Changing a minibinder against a YjcQ family protein

The target is a YjcQ family protein from Eubacteriales, or possibly one domain of it: MFKSTKEFDSAMKDILVQIRDGIAVNSLSSSIDEGDFNAALAECVDRRYLSGLSYQRTMDGKPHFSLTDVRVTYSGLTFIESH

The starting design is a 66-residue minibinder: SIKKEMKKFLSKIITELFSIYNYIRKEYEKVVKKKGEEDKEAKILLFILKIIEKELDFLQKINLNL

Computed backbone of the complex, before any changes:
Amino acid sequence: MFKSTKEFDSAMKDILVQIRDGIAVNSLSSSIDEGDFNAALAECVDRRYLSGLSYQRTMDGKPHFSLTDVRVTYSGLTFIESH
Amino acid sequence: SIKKEMKKFLSKIITELFSIYNYIRKEYEKVVKKKGEEDKEAKILLFILKIIEKELDFLQKINLNL
Repeated sequence: MFKSTKEFDSAMKDILVQIRDGIAVNSLSSSIDEGDFNAALAECVDRRYLSGLSYQRTMDGKPHFSLTDVRVTYSGLTFIESH
Repeated sequence: SIKKEMKKFLSKIITELFSIYNYIRKEYEKVVKKKGEEDKEAKILLFILKIIEKELDFLQKINLNL
């Protein structure tokens, strides 16, 4: 679990930078817990920093991702630049 | 590319399986509210929901690794 908004923002930035640089979602590298990684990825979708990626949650709260053609949006790029 | 087409196909399957999941989830919640969690029908529906959750996890791993 993220302990601060800065830690959460850092996780989101790392995801967005890798995708911007051409790394496929399935090849993203992360040192954080899988659950925290998925939470950061879901937040990127919710904030519309990514397009071509969606998710739904099961009863346990776990997000399940569905992807077609994942790209960083303009607002995702501005997030990278400001954080 | 073939990988891109397979990702789109799997994403469609995941979406449709989630539609089934949500239908069963609504029925489960209805039965639990009316009869409680320990009801035989409620337990069967929960078992089915748990199976679908595992299928969703499996399909997501395949889709993300393509």

Every structure and every shift in binding described here comes from computation, with nothing measured at the bench.

Does changing the binder's Tyr21 to Phe give a mutant that outperforms the parent, meaning the best design so far? Tyr21, in the first helix, rests against the target's Thr58 and hydrogen bonds to the backbone of its Met59. No, the mutant is predicted to underperform badly, and it cannot be placed reliably on the target. Phe keeps the ring and lacks only the hydroxyl, which suggests that the hydrogen bond is an important anchor.

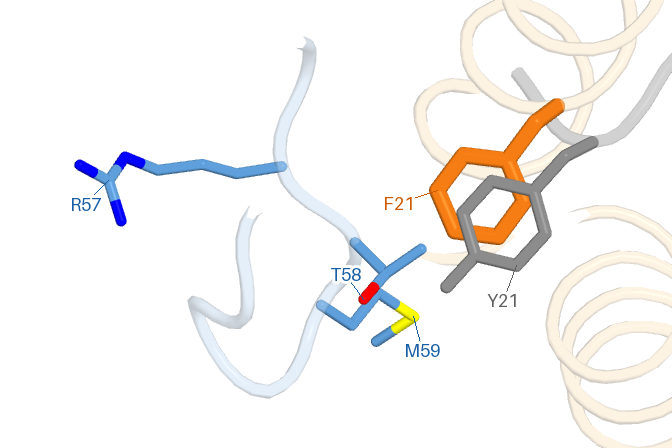
Tyr21 to Phe, with the old side chain in gray, the new one in orange, and the target's Arg57, Thr58 and Met59 in blue. Throughout, dashed lines are the polar contacts of just the one model drawn; a bond that most other predictions lack is treated as absent in the text.

Does Ser11 to Arg leave binding intact? This first-helix serine hydrogen bonds with the target's Ser66 and the backbone of its Leu67. Yes, predicted binding is essentially untouched. The arginine lies against the target's Thr68 instead, and the binder's Asn65 loses a backbone hydrogen bond to the target's Asn26. The serine's bonds appear replaceable, but a tie leaves the parent as it is.

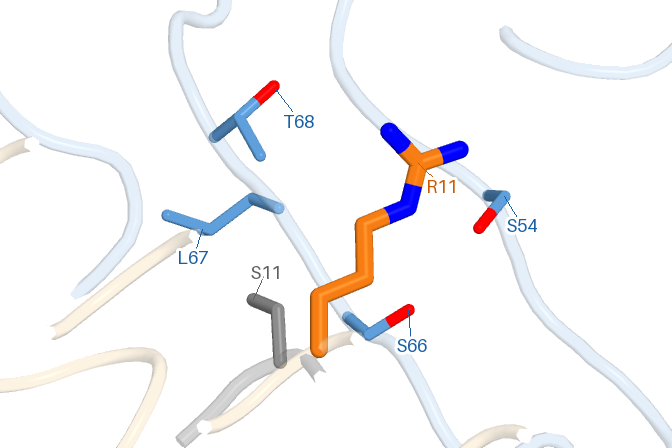
Ser11 to Arg, beside the target's Ser66, Leu67 and Thr68.

Is binding better or worse with Phe18 to Tyr and Arg25 to Lys together? In the first helix, Phe18 nestles among the target's Gln56, Arg57, Thr58 and His64, while Arg25 leans on the target's Met59. Worse: predicted binding drops, and no dependable bound structure emerges. Both changes look conservative, one adding a hydroxyl and the other keeping a positive charge, but this mutant cannot separate their effects.

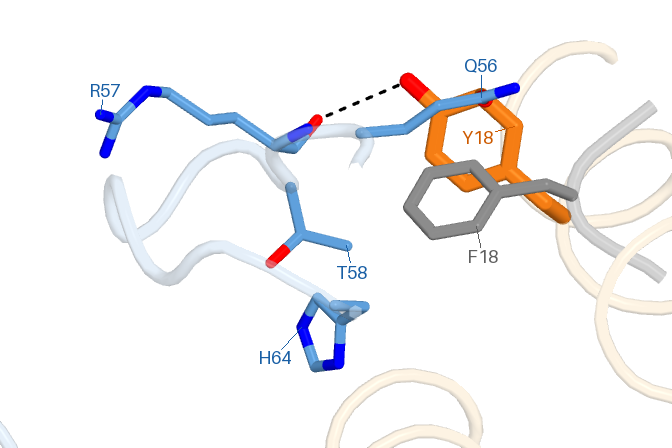
Phe18 to Tyr, among the target's Gln56, Arg57, Thr58 and His64.

Does a mutant with Leu56 to Ser and Asn63 to Ser outperform the parent? Both sit in the second helix, where Leu56 touches the target's His64 and Asn63 its Leu67. No, the two designs are predicted to perform alike. Ser56 stays against His64 and adds a hydrogen bond to it, while Ser63 hardly reaches Leu67. Other contacts shift too, including the loss of the bond from the binder's Asn22 to the target's Gln56, so gains and losses may cancel.

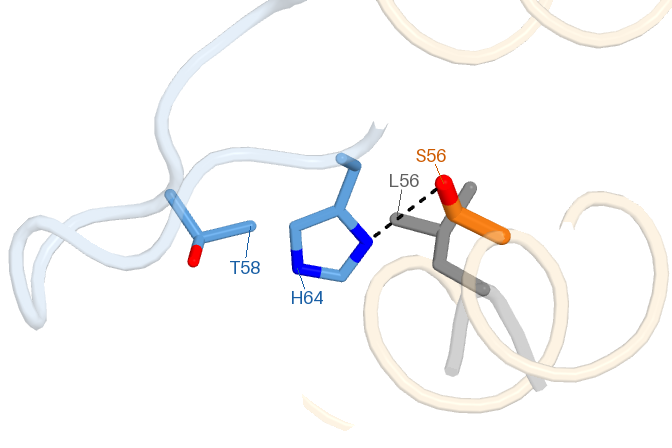
Leu56 to Ser, near the target's Thr58 and His64.

Does binding survive Tyr21 to Thr? This replaces the binder's ring against the target's Thr58, along with the hydroxyl that bonds to the Met59 backbone. No, predicted binding is severely impaired, with no trustworthy placement on the target. Threonine has a hydroxyl, but on a much shorter side chain. Taken with the Phe mutant, this suggests that the position needs both the hydroxyl and the reach that the ring provides.

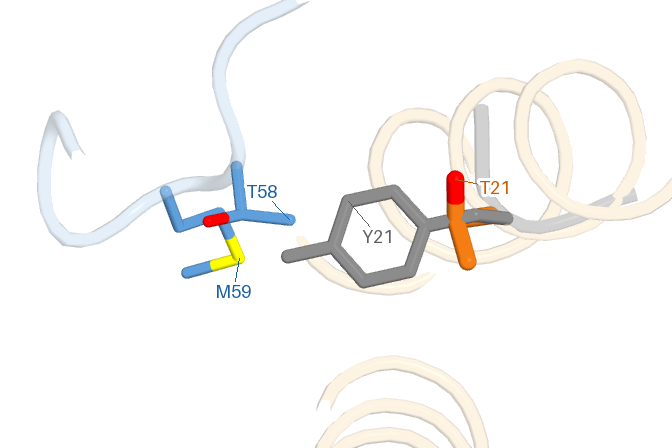
Tyr21 to Thr, laid onto the parent's pose beside the target's Thr58 and Met59.

Does the Arg25 to Ile mutant bind better or worse than the parent? The binder's arginine lies along the target's Met59, a greasy side chain. Worse: binding is predicted to fall, and the bound arrangement becomes uncertain. Hydrophobic character alone seems insufficient here. Isoleucine branches close to the backbone and may fit this spot on the helix poorly, though there are no reliable contacts to confirm that.

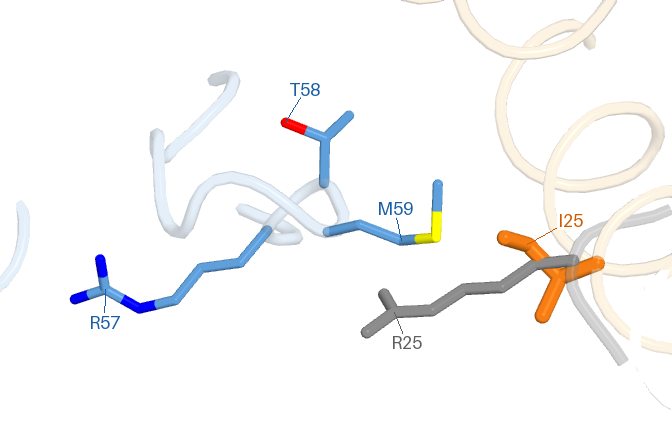
Arg25 to Ile, with the target's Arg57, Thr58 and Met59.

Can Phe18 to Leu with Leu64 to Lys beat the parent? Phe18 covers the target's Gln56 through Thr58 and His64. Leu64, at the end of the second helix, touches the target's Val25 and Asn26 and bonds to the latter through its backbone. No, the predictions are about level. Leu18 keeps hold of His64 alone, and Lys64 only grazes the target around Asn26. Contacts also disappear elsewhere, so they do not explain why the mutant holds up.

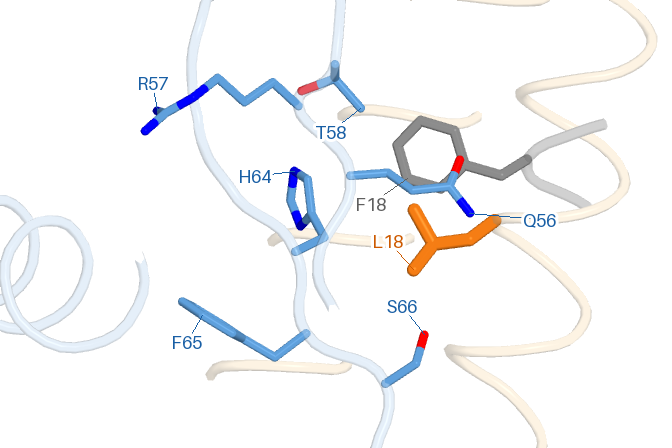
Phe18 to Leu, facing the target's Gln56 through Thr58 and His64 through Ser66.

Does Asn22 to Tyr preserve binding? In the parent, this first-helix asparagine hydrogen bonds to the target's Gln56. No, the change is predicted to impair binding, and the mutant has no well-defined position on the target. The mutant with serines at 56 and 63 loses the same bond at no overall cost, so the bulk of tyrosine may be the greater problem.

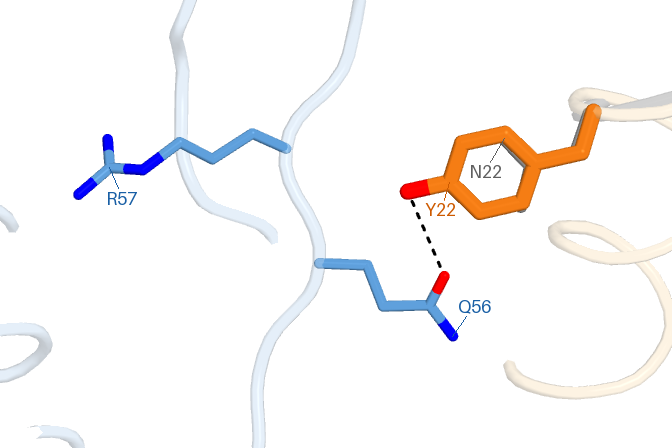
Asn22 to Tyr, next to the target's Gln56 and Arg57.

Is Arg25 to Tyr a better or worse choice than the parent? It puts a neutral ring where the binder's charged arginine meets the target's Met59. Neither: predicted binding is about the same. Tyr25 still lies on Met59, and among other small shifts, the binder's Leu49 comes into contact with that methionine as its Tyr28 lets go. Position 25 apparently does not need a positive charge.

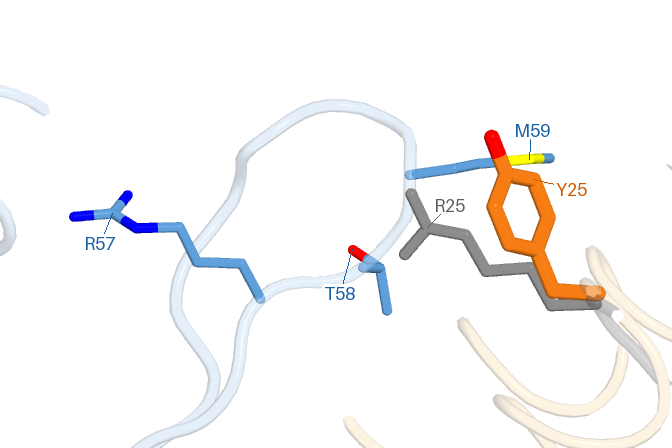
Arg25 to Tyr, alongside the target's Arg57, Thr58 and Met59.

Does Phe18 to Tyr on its own outperform the parent? The original ring sits among the target's Gln56, Arg57, Thr58 and His64. No, it is predicted to underperform, and no convincing complex forms. The added hydroxyl may be crowded, or buried without a partner. This change could by itself account for the earlier decline alongside Arg25 to Lys, which leaves the effect of that lysine unknown.

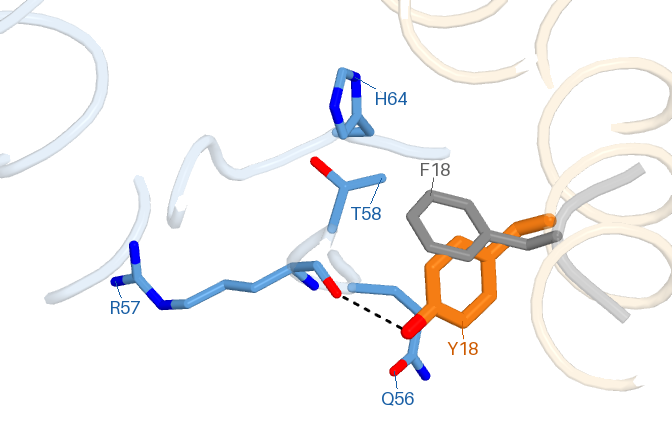
Phe18 to Tyr, shown with the target's Gln56, Arg57, Thr58 and His64.

Do Phe18 to Val and Gln60 to Arg leave binding intact? Phe18 spans the same patch as before, while Gln60, in the second helix, lies against the target's His64 and Phe65 and bonds to the Phe65 backbone. No, computed binding weakens, and the placement is too uncertain to read contacts from. Valine may be too short to reach His64 as leucine does, or arginine may be unwelcome near the target's Lys62. Either change could be responsible.

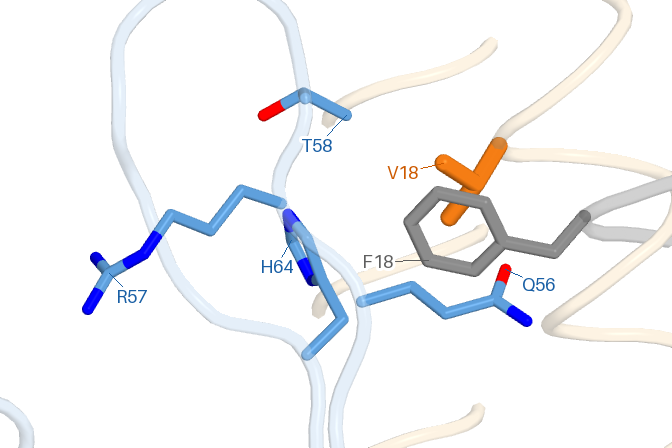
Phe18 to Val, opposite the target's Gln56, Arg57, Thr58 and His64.

Does the Gln60 to Val mutant bind the target better or worse than the parent? The change removes the amide that bonds to the target's Phe65 backbone and shortens the side chain lying on His64 and Phe65. Better: predicted binding improves, and this mutant becomes the parent. Val60 touches both target residues without the hydrogen bond. A buried amide must shed water, so a compact hydrophobic group may cover this surface at lower cost. Nearby contacts adjust, and the binder's Ser11 loses its bond to the target's Leu67.

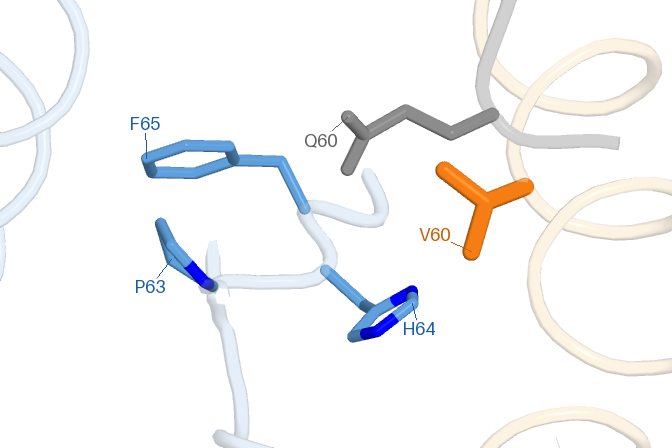
Gln60 to Val, by the target's Pro63, His64 and Phe65.

Does a mutant that also carries Ser11 to Ala outperform this new parent? With Val60 in place, the binder's serine only brushes the target's Ser66, Leu67 and Thr68. Yes, the mutant is predicted to outperform it, and Ala11 is carried forward. Alanine makes equally faint contact, while the binder's Asn63 settles against Leu67. The gain may come from alanine's stronger preference for a helix, or from removing a hydroxyl that has no steady partner on the target.

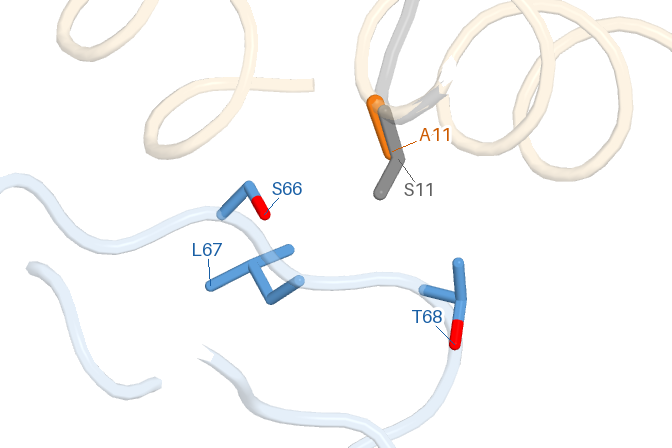
Ser11 to Ala, near the target's Ser66, Leu67 and Thr68.

Does binding withstand Arg25 to Glu together with Asp57 to Ser? Arg25 rests on the target's Met59, and Asp57, in the second helix, forms a salt bridge with the target's Lys62 and a hydrogen bond to its His64. No, predicted binding falls sharply. Glu25 still touches Met59, but Ser57 scarcely reaches either of the aspartate's partners. Losing those interactions is a plausible cause, although the new negative charge at 25 may also sit badly with the target's Asp60.

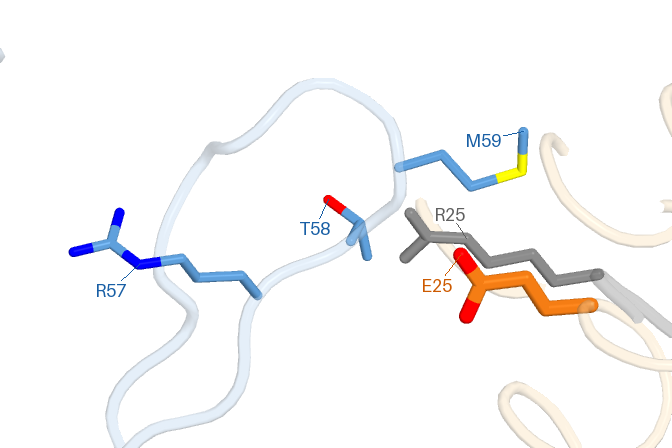
Arg25 to Glu, beside the target's Arg57, Thr58 and Met59.

Would a mutant with Lys8 to Tyr and Leu64 to Ala bind better or worse? Lys8, early in the first helix, touches the target's Thr68, and Leu64 lies on the target's Val25 and Asn26. Better: binding is predicted to improve, and both changes join the parent. Tyr8 keeps the Thr68 contact, while Ala64 gives up the leucine's packing and hydrogen bonds to Asn26 through its backbone. The ring may offer Thr68 a broader surface, or alanine may let the backbone approach more closely, but neither change is tested alone.

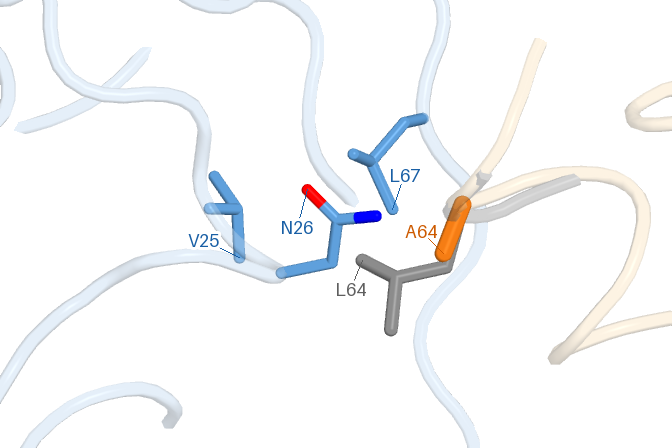
Leu64 to Ala, with the target's Val25, Asn26 and Leu67.

Does Lys4 to Glu with Ala64 to Lys outdo the parent? The binder's Lys4 has no lasting contact with the target, and Ala64 makes its backbone bond to the target's Asn26. No, the mutant underperforms in the prediction. Glu4 also stays clear of the target, while Lys64 lies on Val25 and Asn26 without that bond, much as leucine did. This fits a preference for a small residue at 64, though the charge reversal at 4 could contribute.

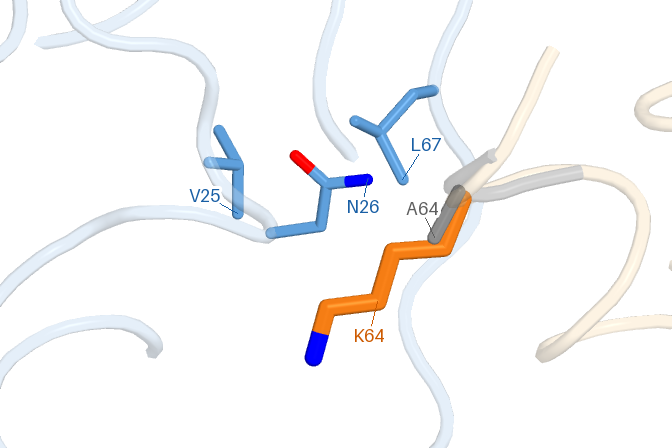
Ala64 to Lys, next to the target's Val25, Asn26 and Leu67.

Do Lys7 to Ile and Glu55 to Met leave binding intact? Lys7, in the first helix, stretches across the target's Leu67 and Thr68, whereas Glu55, in the second, makes no consistent contact. Yes, predicted binding is essentially unchanged, and the parent stays. Ile7 retains only Thr68, and Met55 remains out of contact. The lysine's charge and its reach to Leu67 both seem dispensable.

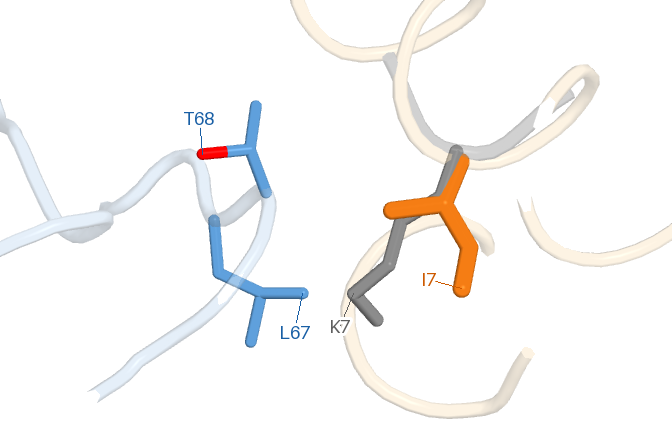
Lys7 to Ile, beside the target's Leu67 and Thr68.

Is binding better or worse with Arg25 to Ala and Lys61 to Glu? Arg25 lies on the target's Met59, and Lys61, in the second helix, has no regular partner on the target. Neither: it is predicted to be about the same, so the changes are not kept. Even alanine touches Met59, the binder's Tyr21 now leans on it too, and Glu61 stays unengaged. A long side chain at 25 therefore looks optional, and the trouble with isoleucine may lie in its shape.

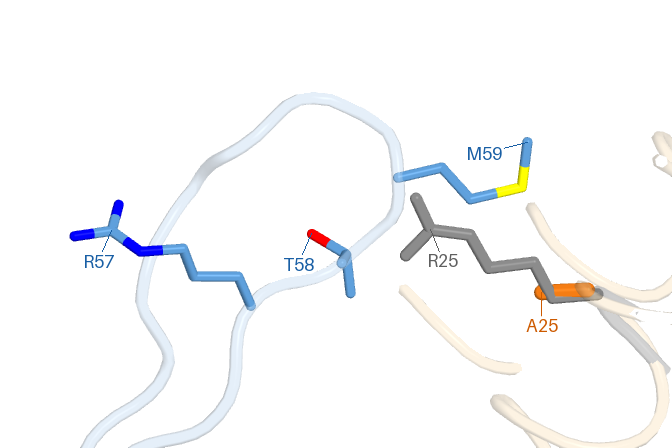
Arg25 to Ala, near the target's Arg57, Thr58 and Met59.

Does Leu46 to Phe with Glu55 to Met outperform the parent? Both are in the binder's second helix, where Leu46 just skims the target's Met59 and Glu55 has no stable contact. No, they are predicted to perform alike, and the parent is retained. Phe46 and the binder's Leu49 both come to rest on Met59, while Met55 stays off the interface. Several binder residues already surround the target's methionine, so more cover may add little.

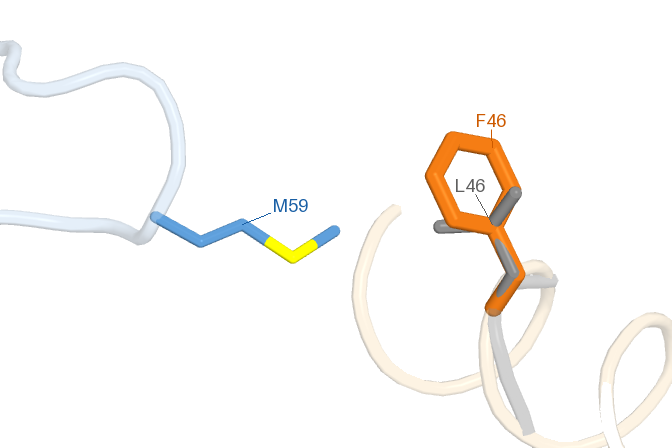
Leu46 to Phe, with the target's Met59.

The best design overall carries Lys8 to Tyr, Ser11 to Ala, Gln60 to Val and Leu64 to Ala. It is predicted to bind far better than the starting design, with a confidently modelled interface. Its sequence is: SIKKEMKYFLAKIITELFSIYNYIRKEYEKVVKKKGEEDKEAKILLFILKIIEKELDFLVKINANL

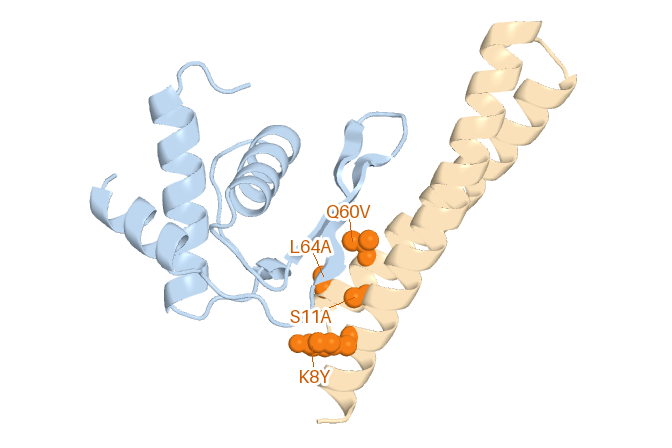
The whole final complex, with the target in pale blue, the binder in pale orange, and the side chains that differ from the start as orange spheres.

The predictions favor a binder that lays two helices across the target's strands, from Gln56 to Leu67. On the first helix they favor Tyr21, whose hydroxyl reaches the target's Met59 backbone, and Phe18, a nonpolar ring over the target's Gln56, Arg57, Thr58 and His64. Leu at 18 is tolerated in the one pairing tried. The modest, polar Asn22 suits the target's Gln56, while position 25 can meet Met59 with Arg, Tyr or Ala.

On the second helix, they favor a compact hydrophobic Val60 against the target's His64 and Phe65, and probably an acidic Asp57 for its Lys62 and His64. Toward the edge of the site, the binder does better in prediction with Ala at 11, and with Tyr8 and Ala64 as a pair.

The predictions argue most strongly against Phe or Thr at binder position 21 and against Glu25 combined with Ser57. They also disfavor Tyr at 18 or 22, Ile at 25, Val18 with Arg60, and Glu4 with Lys64. Extra bulk around the target's Met59 brings no clear predicted gain.